Biochemist: The target is biofilm development protein YmgB/AriR.

Target sequence: MQQNTIELDFQTYLQSTGDQYAQEKEVIGIIVKSLIAERGRVTNKAIIMSLIAELESATDIEQLDVLRNCLEIVVGHTPNEDD

Starting minibinder: SIDVEILKKIILVFIKIISKVSKSVPVDEIEKMIKDVPKTKEGLIKVLEILLEVAEEVAKGNKKKKKGKKRKKRFIKRWIKFFKKIKDPFKEEK

This is the structural model for those sequences.
């Protein structure tokens, strides 16, 4: 069984940060995994919508800060036009 | 960049964030005030401008010098910075 990371627009950025953003990577990873299980595919918009849903339910200031960082990462890294 | 659907939802999150920092902010009145704003990107940006002014006032209004108030001020300021960046990514060069 392979463990695969999802190839997404912001993934290269997160890989470059080493151990930085450990909590944010975990949150985004859980969301990506859930979207794949639910819909078979992942888009930046779907990740953003899931982060917003978590923000709506979160009450802890530290969790809200982590979720804000997740949004900055996903929103701030526009897709590269590879080809 | 953030489309209209996403902008609508993050505005609602911002209202929640403001209300978490200050109980004196009339969330229901803010929601009523923005209800009639056009649901276009331009209209939603105007809503975001209003919310940013409210949030700045909340940050200043934390006048008690207790440790918990400073943490809330920094918390709301980080959100203010985030929403300013979303509101106007090319205009903040001024």
């Amino acid at each position: 069984m392979q463990q695969n990371t999802i190839e997404l627009d912001f993934q290269t950025y997160l890989q470059s940060t080493g151990d930085q953003y450990a909590q944010e990577k975990e949150v985004i990873g859980i969301i990506v995994k859930s979207l794949i299980a639910e819909r078979g595919r992942v888009t930046n918009k779907a990740i953003i919508m899931s982060l917003i849903a978590e923000l709506e339910s979160a009450t802890d200031i530290e969790q809200l800060d982590v979720l804000r960082n997740c949004l900055e990462i996903v929103v701030g890294h526009t897709p590269n036009e590879d080809d | 960049s953030i489309d209209v659907e996403i902008l609508k939802k993050i505005i609602l999150v911002f209202i929640k964030i403001i209300s978490k920092v200050s109980k004196s902010v009339p969330v229901d009145e803010i929601e009523k005030m923005i209800k009639d704003v056009p649901k276009t990107k331009e209209g939603l940006i105007k809503v975001l401008e209003i919310l940013l002014e409210v949030a700045e006032e909340v940050a200043k209004g934390n006048k008690k010098k207790k440790k918990g108030k400073k943490r809330k001020k920094r918390f709301i300021k980080r959100w203010i910075k985030f929403f300013k960046k979303i509101k106007d990514p090319f205009k903040e060069e001024k």

Every structure here is computed, and every verdict on binding is a prediction from a modeled interface, not a measurement.

What happens with R78W+F82R in the binder?

Structural biologist: The model finds it far less likely to bind. Originally, binder Arg78 forms a salt bridge with target Asp65, and Phe82 rests against target Arg68, Leu71 and Glu72. The variant has no reliable pose, so its contacts are unknown. Losing both a charge pair and a nonpolar surface may be the cause.

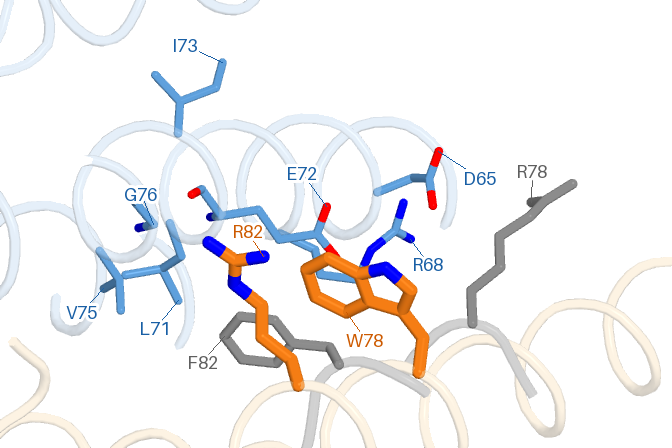
R78W+F82R overlaid on the earlier pose near target Asp65, Arg68 and Glu72, with old side chains gray, new ones orange and target residues blue. Throughout, dashed lines are the polar contacts of just the one model drawn; the discussion ignores those that don't recur across predictions.

Biochemist: What about S1D+V13Y?

Structural biologist: Predicted binding becomes far less likely. Binder Ser1 only grazes target Thr78, whereas Val13, on helix 1, sits against target Leu55. Tyrosine may be too bulky there, but the model cannot place the variant with confidence, and neither mutation is tried alone.

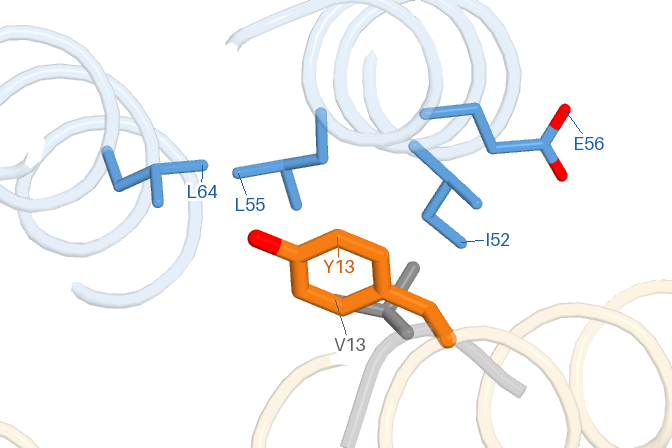
V13Y beside target Ile52, Leu55, Glu56 and Leu64.

Biochemist: And I10W+W79Q?

Structural biologist: This too is far less likely to bind, by the model. In the starting design, Ile10 meets target Ile52, and Trp79 covers target Leu55 and Arg68. No dependable pose emerges, though crowding at one site and lost hydrophobic surface at the other are plausible explanations.

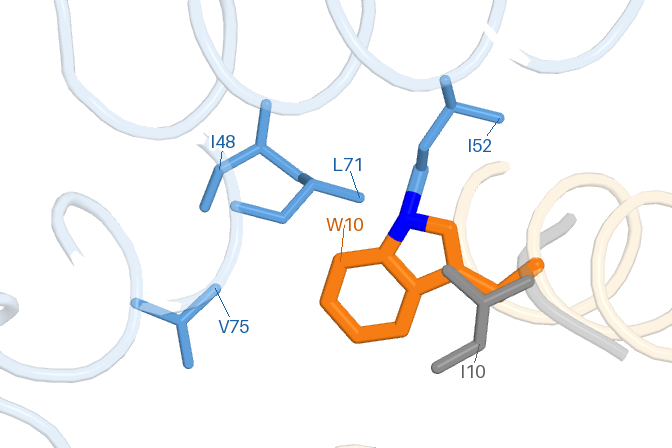
I10W among target Ile48, Ile52, Leu71 and Val75.

Biochemist: How does K16H+K20Q fare?

Structural biologist: Its modeled chance of binding is about the same, so the starting design remains the running best. Binder Lys16 hydrogen-bonds to the target backbone at Leu55, Glu56 and Ala58, and histidine keeps the bonds to Leu55 and Ala58. Gln20 loses lysine's bond to the backbone of target Thr59, apparently at little cost.

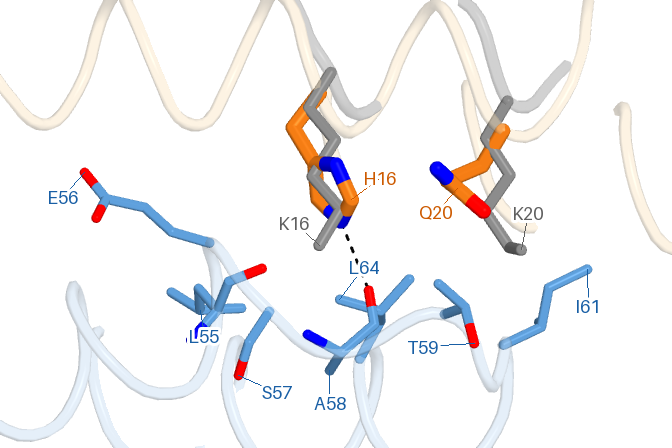
K16H+K20Q near target Leu55, Glu56, Ala58 and Thr59.

Biochemist: What does I6M+R78W do?

Structural biologist: It makes binding far less likely in the model, with no trustworthy pose. The mutations replace Ile6, which touches target Ile48, and Arg78, the partner of target Asp65. Both variants containing R78W do badly, which casts suspicion on tryptophan without isolating it.

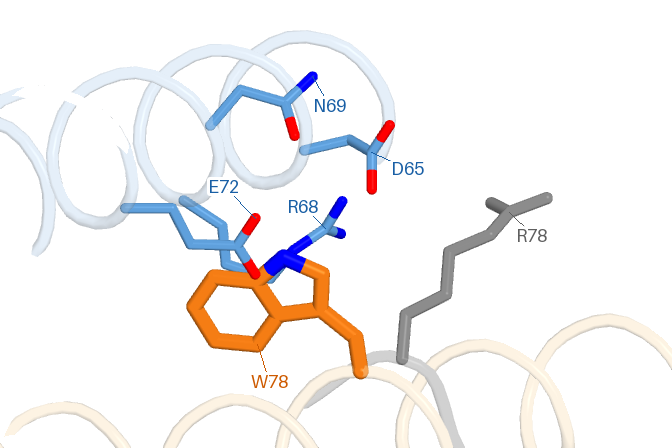
R78W overlaid on the earlier pose, near target Asp65 and Arg68.

Biochemist: How about R78K+P89H?

Structural biologist: This variant is more likely to bind, by the model, and becomes the running best. Binder Pro89 has no lasting target contact, but His89, on helix 4, leans on target Val75, hydrogen-bonds to the backbone of Val75 and Thr78, and bonds with Asn80. Its ring can both donate and accept hydrogen bonds, which suits exposed backbone. Binder Ser1 and Ile2 also gain bonds to target Glu81. Lys78 stays against target Arg68 but lacks the Asp65 salt bridge here, so the contacts suggest histidine contributes more.

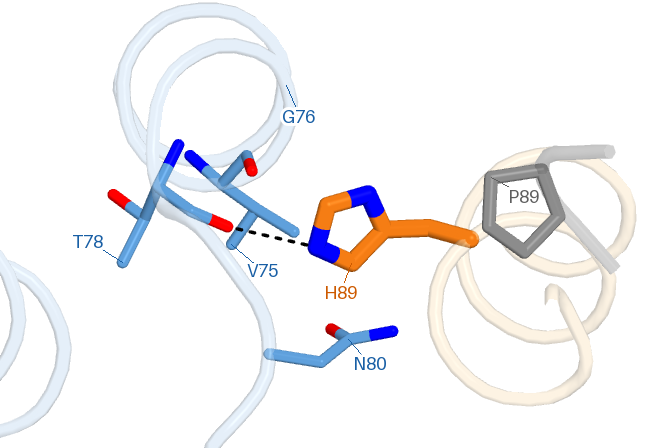
P89H near target Val75, Thr78 and Asn80, with the old binder overlaid on the new pose.

Biochemist: On that background, what comes of R71K?

Structural biologist: The predicted likelihood of binding hardly moves, and the mutation is not kept. Neither arginine nor lysine at binder position 71 holds a steady target contact, and the charge is conserved.

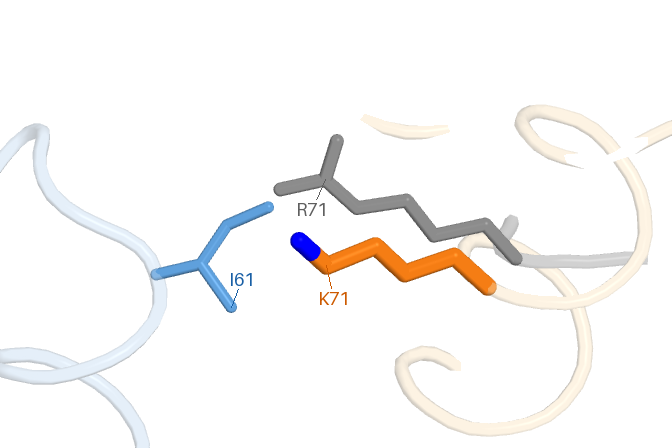
R71K with target Ile61.

Biochemist: And H89A?

Structural biologist: By the model, binding is less likely. Alanine cannot reproduce histidine's contacts with target Val75, Thr78 and Asn80, and binder Ser1 and Ile2 lose their bonds to target Glu81. This single mutation shows that His89 matters to the prediction.

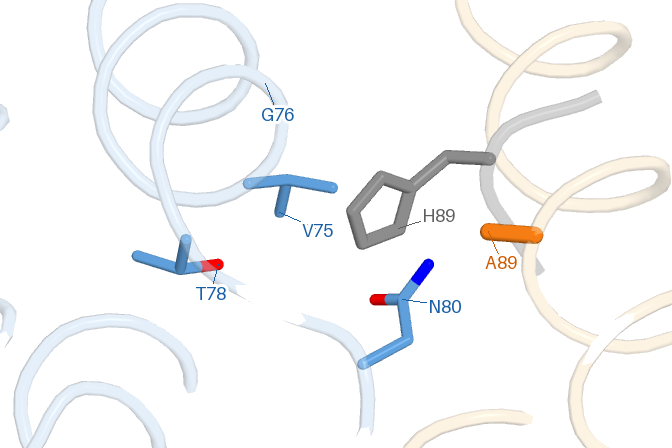
H89A near target Val75, Gly76, Thr78 and Asn80.

Biochemist: What is the result for I6V?

Structural biologist: It is about as likely to bind as the running best, in the model, so Ile6 stays. Valine still touches target Ile48 and also meets Lys45. A smaller branched hydrophobic side chain seems sufficient.

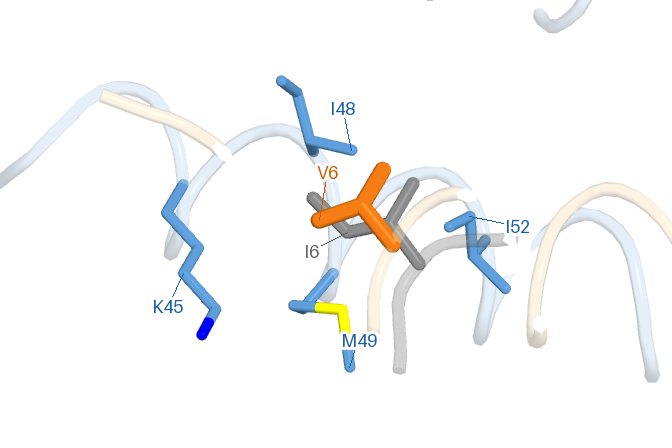
I6V beside target Lys45, Ile48, Met49 and Ile52.

Biochemist: What about I6R+H89I?

Structural biologist: The model rates it far less likely to bind and finds no convincing pose. Arginine would put a charge beside hydrophobic target Ile48, while isoleucine cannot make the side-chain hydrogen bonds of binder His89. Either or both could be responsible.

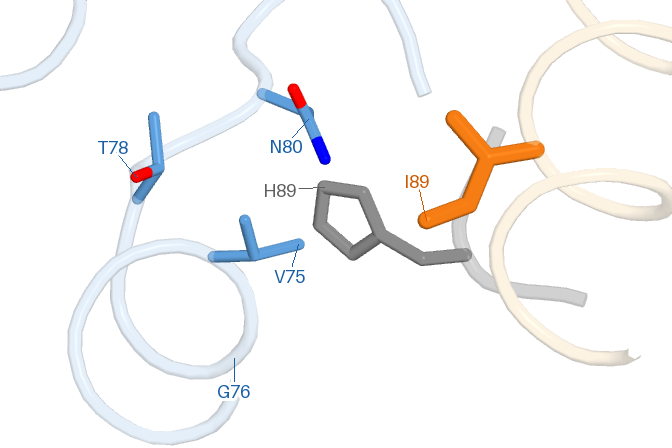
H89I near target Val75, Gly76, Thr78 and Asn80.

Biochemist: How does W79D come out?

Structural biologist: Less likely to bind, according to the model. Binder Trp79 spans target Leu55, Leu64 and Arg68. Aspartate forms a salt bridge with that arginine, but gives up the leucines, and the binder shifts. The charge pair apparently cannot replace a broad hydrophobic ring.

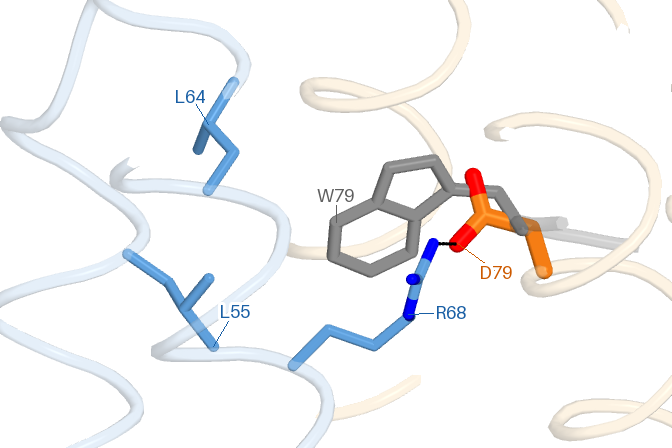
W79D facing target Leu55, Leu64 and Arg68.

Biochemist: And K23P+R71K?

Structural biologist: Modeled binding is about equally likely, and neither mutation is carried forward. Binder position 23 lies in a loop without steady target contact before or after, and Lys71 merely brushes target Ile61.

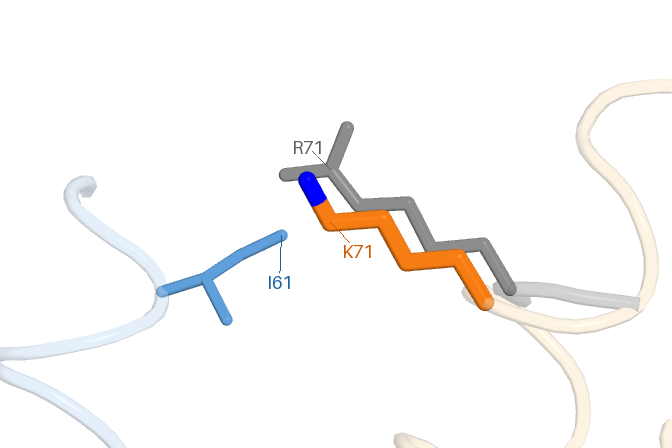
R71K shown with target Ile61.

Biochemist: What happens with F82D?

Structural biologist: Binding becomes more likely, by the model, making this the running best. Binder Phe82 lies against target Arg68, Leu71 and Glu72. Aspartate leaves Leu71 but forms a salt bridge with Arg68, while binder Phe83 and Ile86 pick up the leucine. Those gains seem to outweigh the nearby negative charge of target Glu72 and its lost salt bridge with binder Lys85. Neighbors covering the vacated hydrophobic surface may explain why aspartate suits position 82 better than 79.

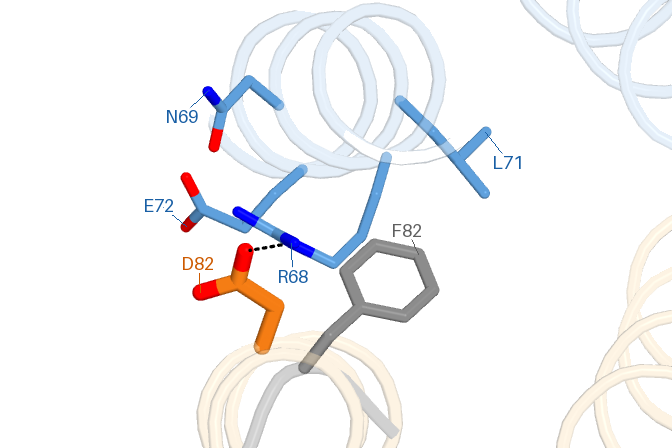
F82D beside target Arg68, Leu71 and Glu72.

Biochemist: From there, what does E5F+D82E do?

Structural biologist: It leaves the design less likely to bind in the model. Binder position 5 touches target Met49 either way. Glu82 reaches target Leu71 and the backbone of Glu72, but loses the Arg68 salt bridge while remaining near Glu72's like charge. The longer side chain may misplace the carboxylate, although Phe5 could share the blame.

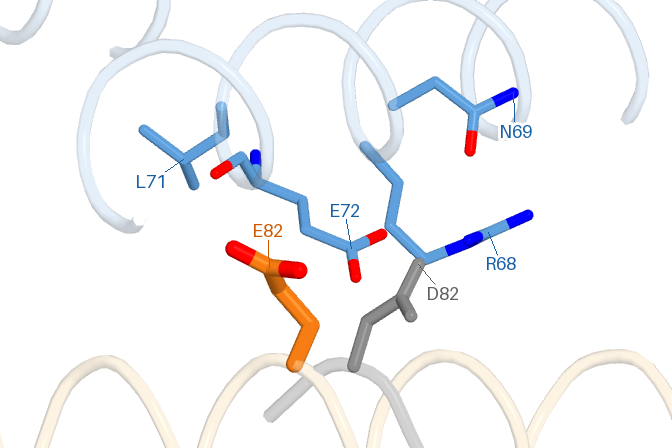
D82E beside target Arg68, Leu71 and Glu72.

Biochemist: How about K81N?

Structural biologist: The predicted chance of binding is essentially unchanged, and binder Lys81 stays. Neither side chain steadily engages the target.

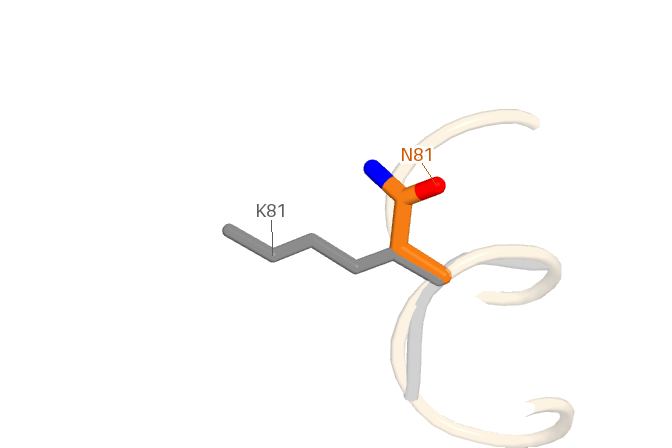
K81N, with no target residue close enough to draw.

Biochemist: And K9R+K20R?

Structural biologist: The model sees binding as about equally likely, so both lysines remain. Like lysine, Arg9 lies along target Met49 and Ile52 and pairs with Glu56. Arg20 keeps the bond to target Thr59's backbone while trading Leu64 for Ile61. Either long, positive side chain appears to serve.

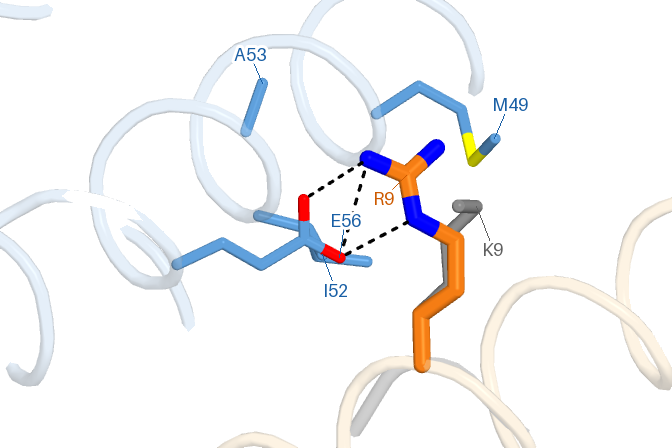
K9R near target Met49, Ile52 and Glu56.

Biochemist: What does H89Q give?

Structural biologist: A variant less likely to bind, by the model. Glutamine retains contact with target Val75, Gly76, Thr78 and Asn80, but loses histidine's side-chain hydrogen bonds to Asn80 and the Val75 backbone. The ring's geometry may matter as well as its polarity.

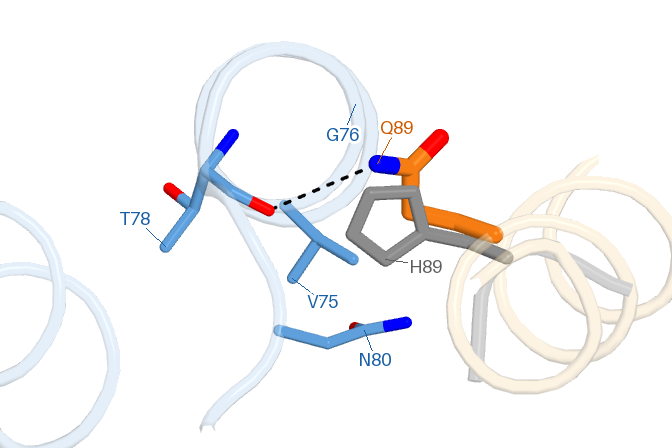
H89Q near target Val75, Gly76, Thr78 and Asn80.

Biochemist: Which design is best overall?

Structural biologist: The one carrying R78K+F82D+P89H, which is predicted to be more likely to bind than the start.

Final sequence: SIDVEILKKIILVFIKIISKVSKSVPVDEIEKMIKDVPKTKEGLIKVLEILLEVAEEVAKGNKKKKKGKKRKKRFIKKWIKDFKKIKDHFKEEK

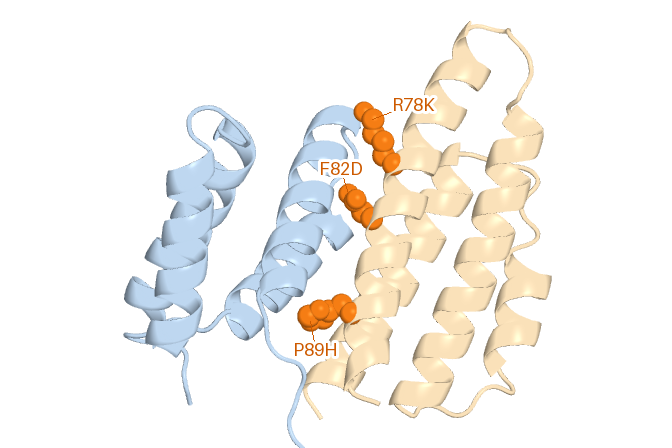
The final complex, with the target pale blue, the binder pale orange and the side chains changed by R78K+F82D+P89H as orange spheres.

Biochemist: So what does this target want from a binder?

Structural biologist: The predictions favor a hydrophobic face on helices 1 and 4, edged with polar contacts. Binder Ile6, Ile10, Val13 and Trp79 cover target Ile48, Ile52, Leu55 and Leu64, with valine tolerated at position 6. Binder Ile17, Phe75, Phe83 and Ile86 extend that face, though no variant tests them.

The clearest polar preferences are aspartate at binder position 82, pairing with target Arg68, and histidine at 89, bonding to target Val75, Thr78 and Asn80. Positive side chains suit binder position 9, near target Glu56, and position 78, where lysine pairs with target Asp65 in the final model. Binder positions 16 and 20 bond to target backbone and tolerate the polar replacements tried.

The predictions argue against replacing Trp79 with an acid or His89 with alanine or glutamine. Bulky aromatics at binder positions 10, 13 and 78, and arginine at 6 or 82, also look risky, but that evidence comes only from paired mutations.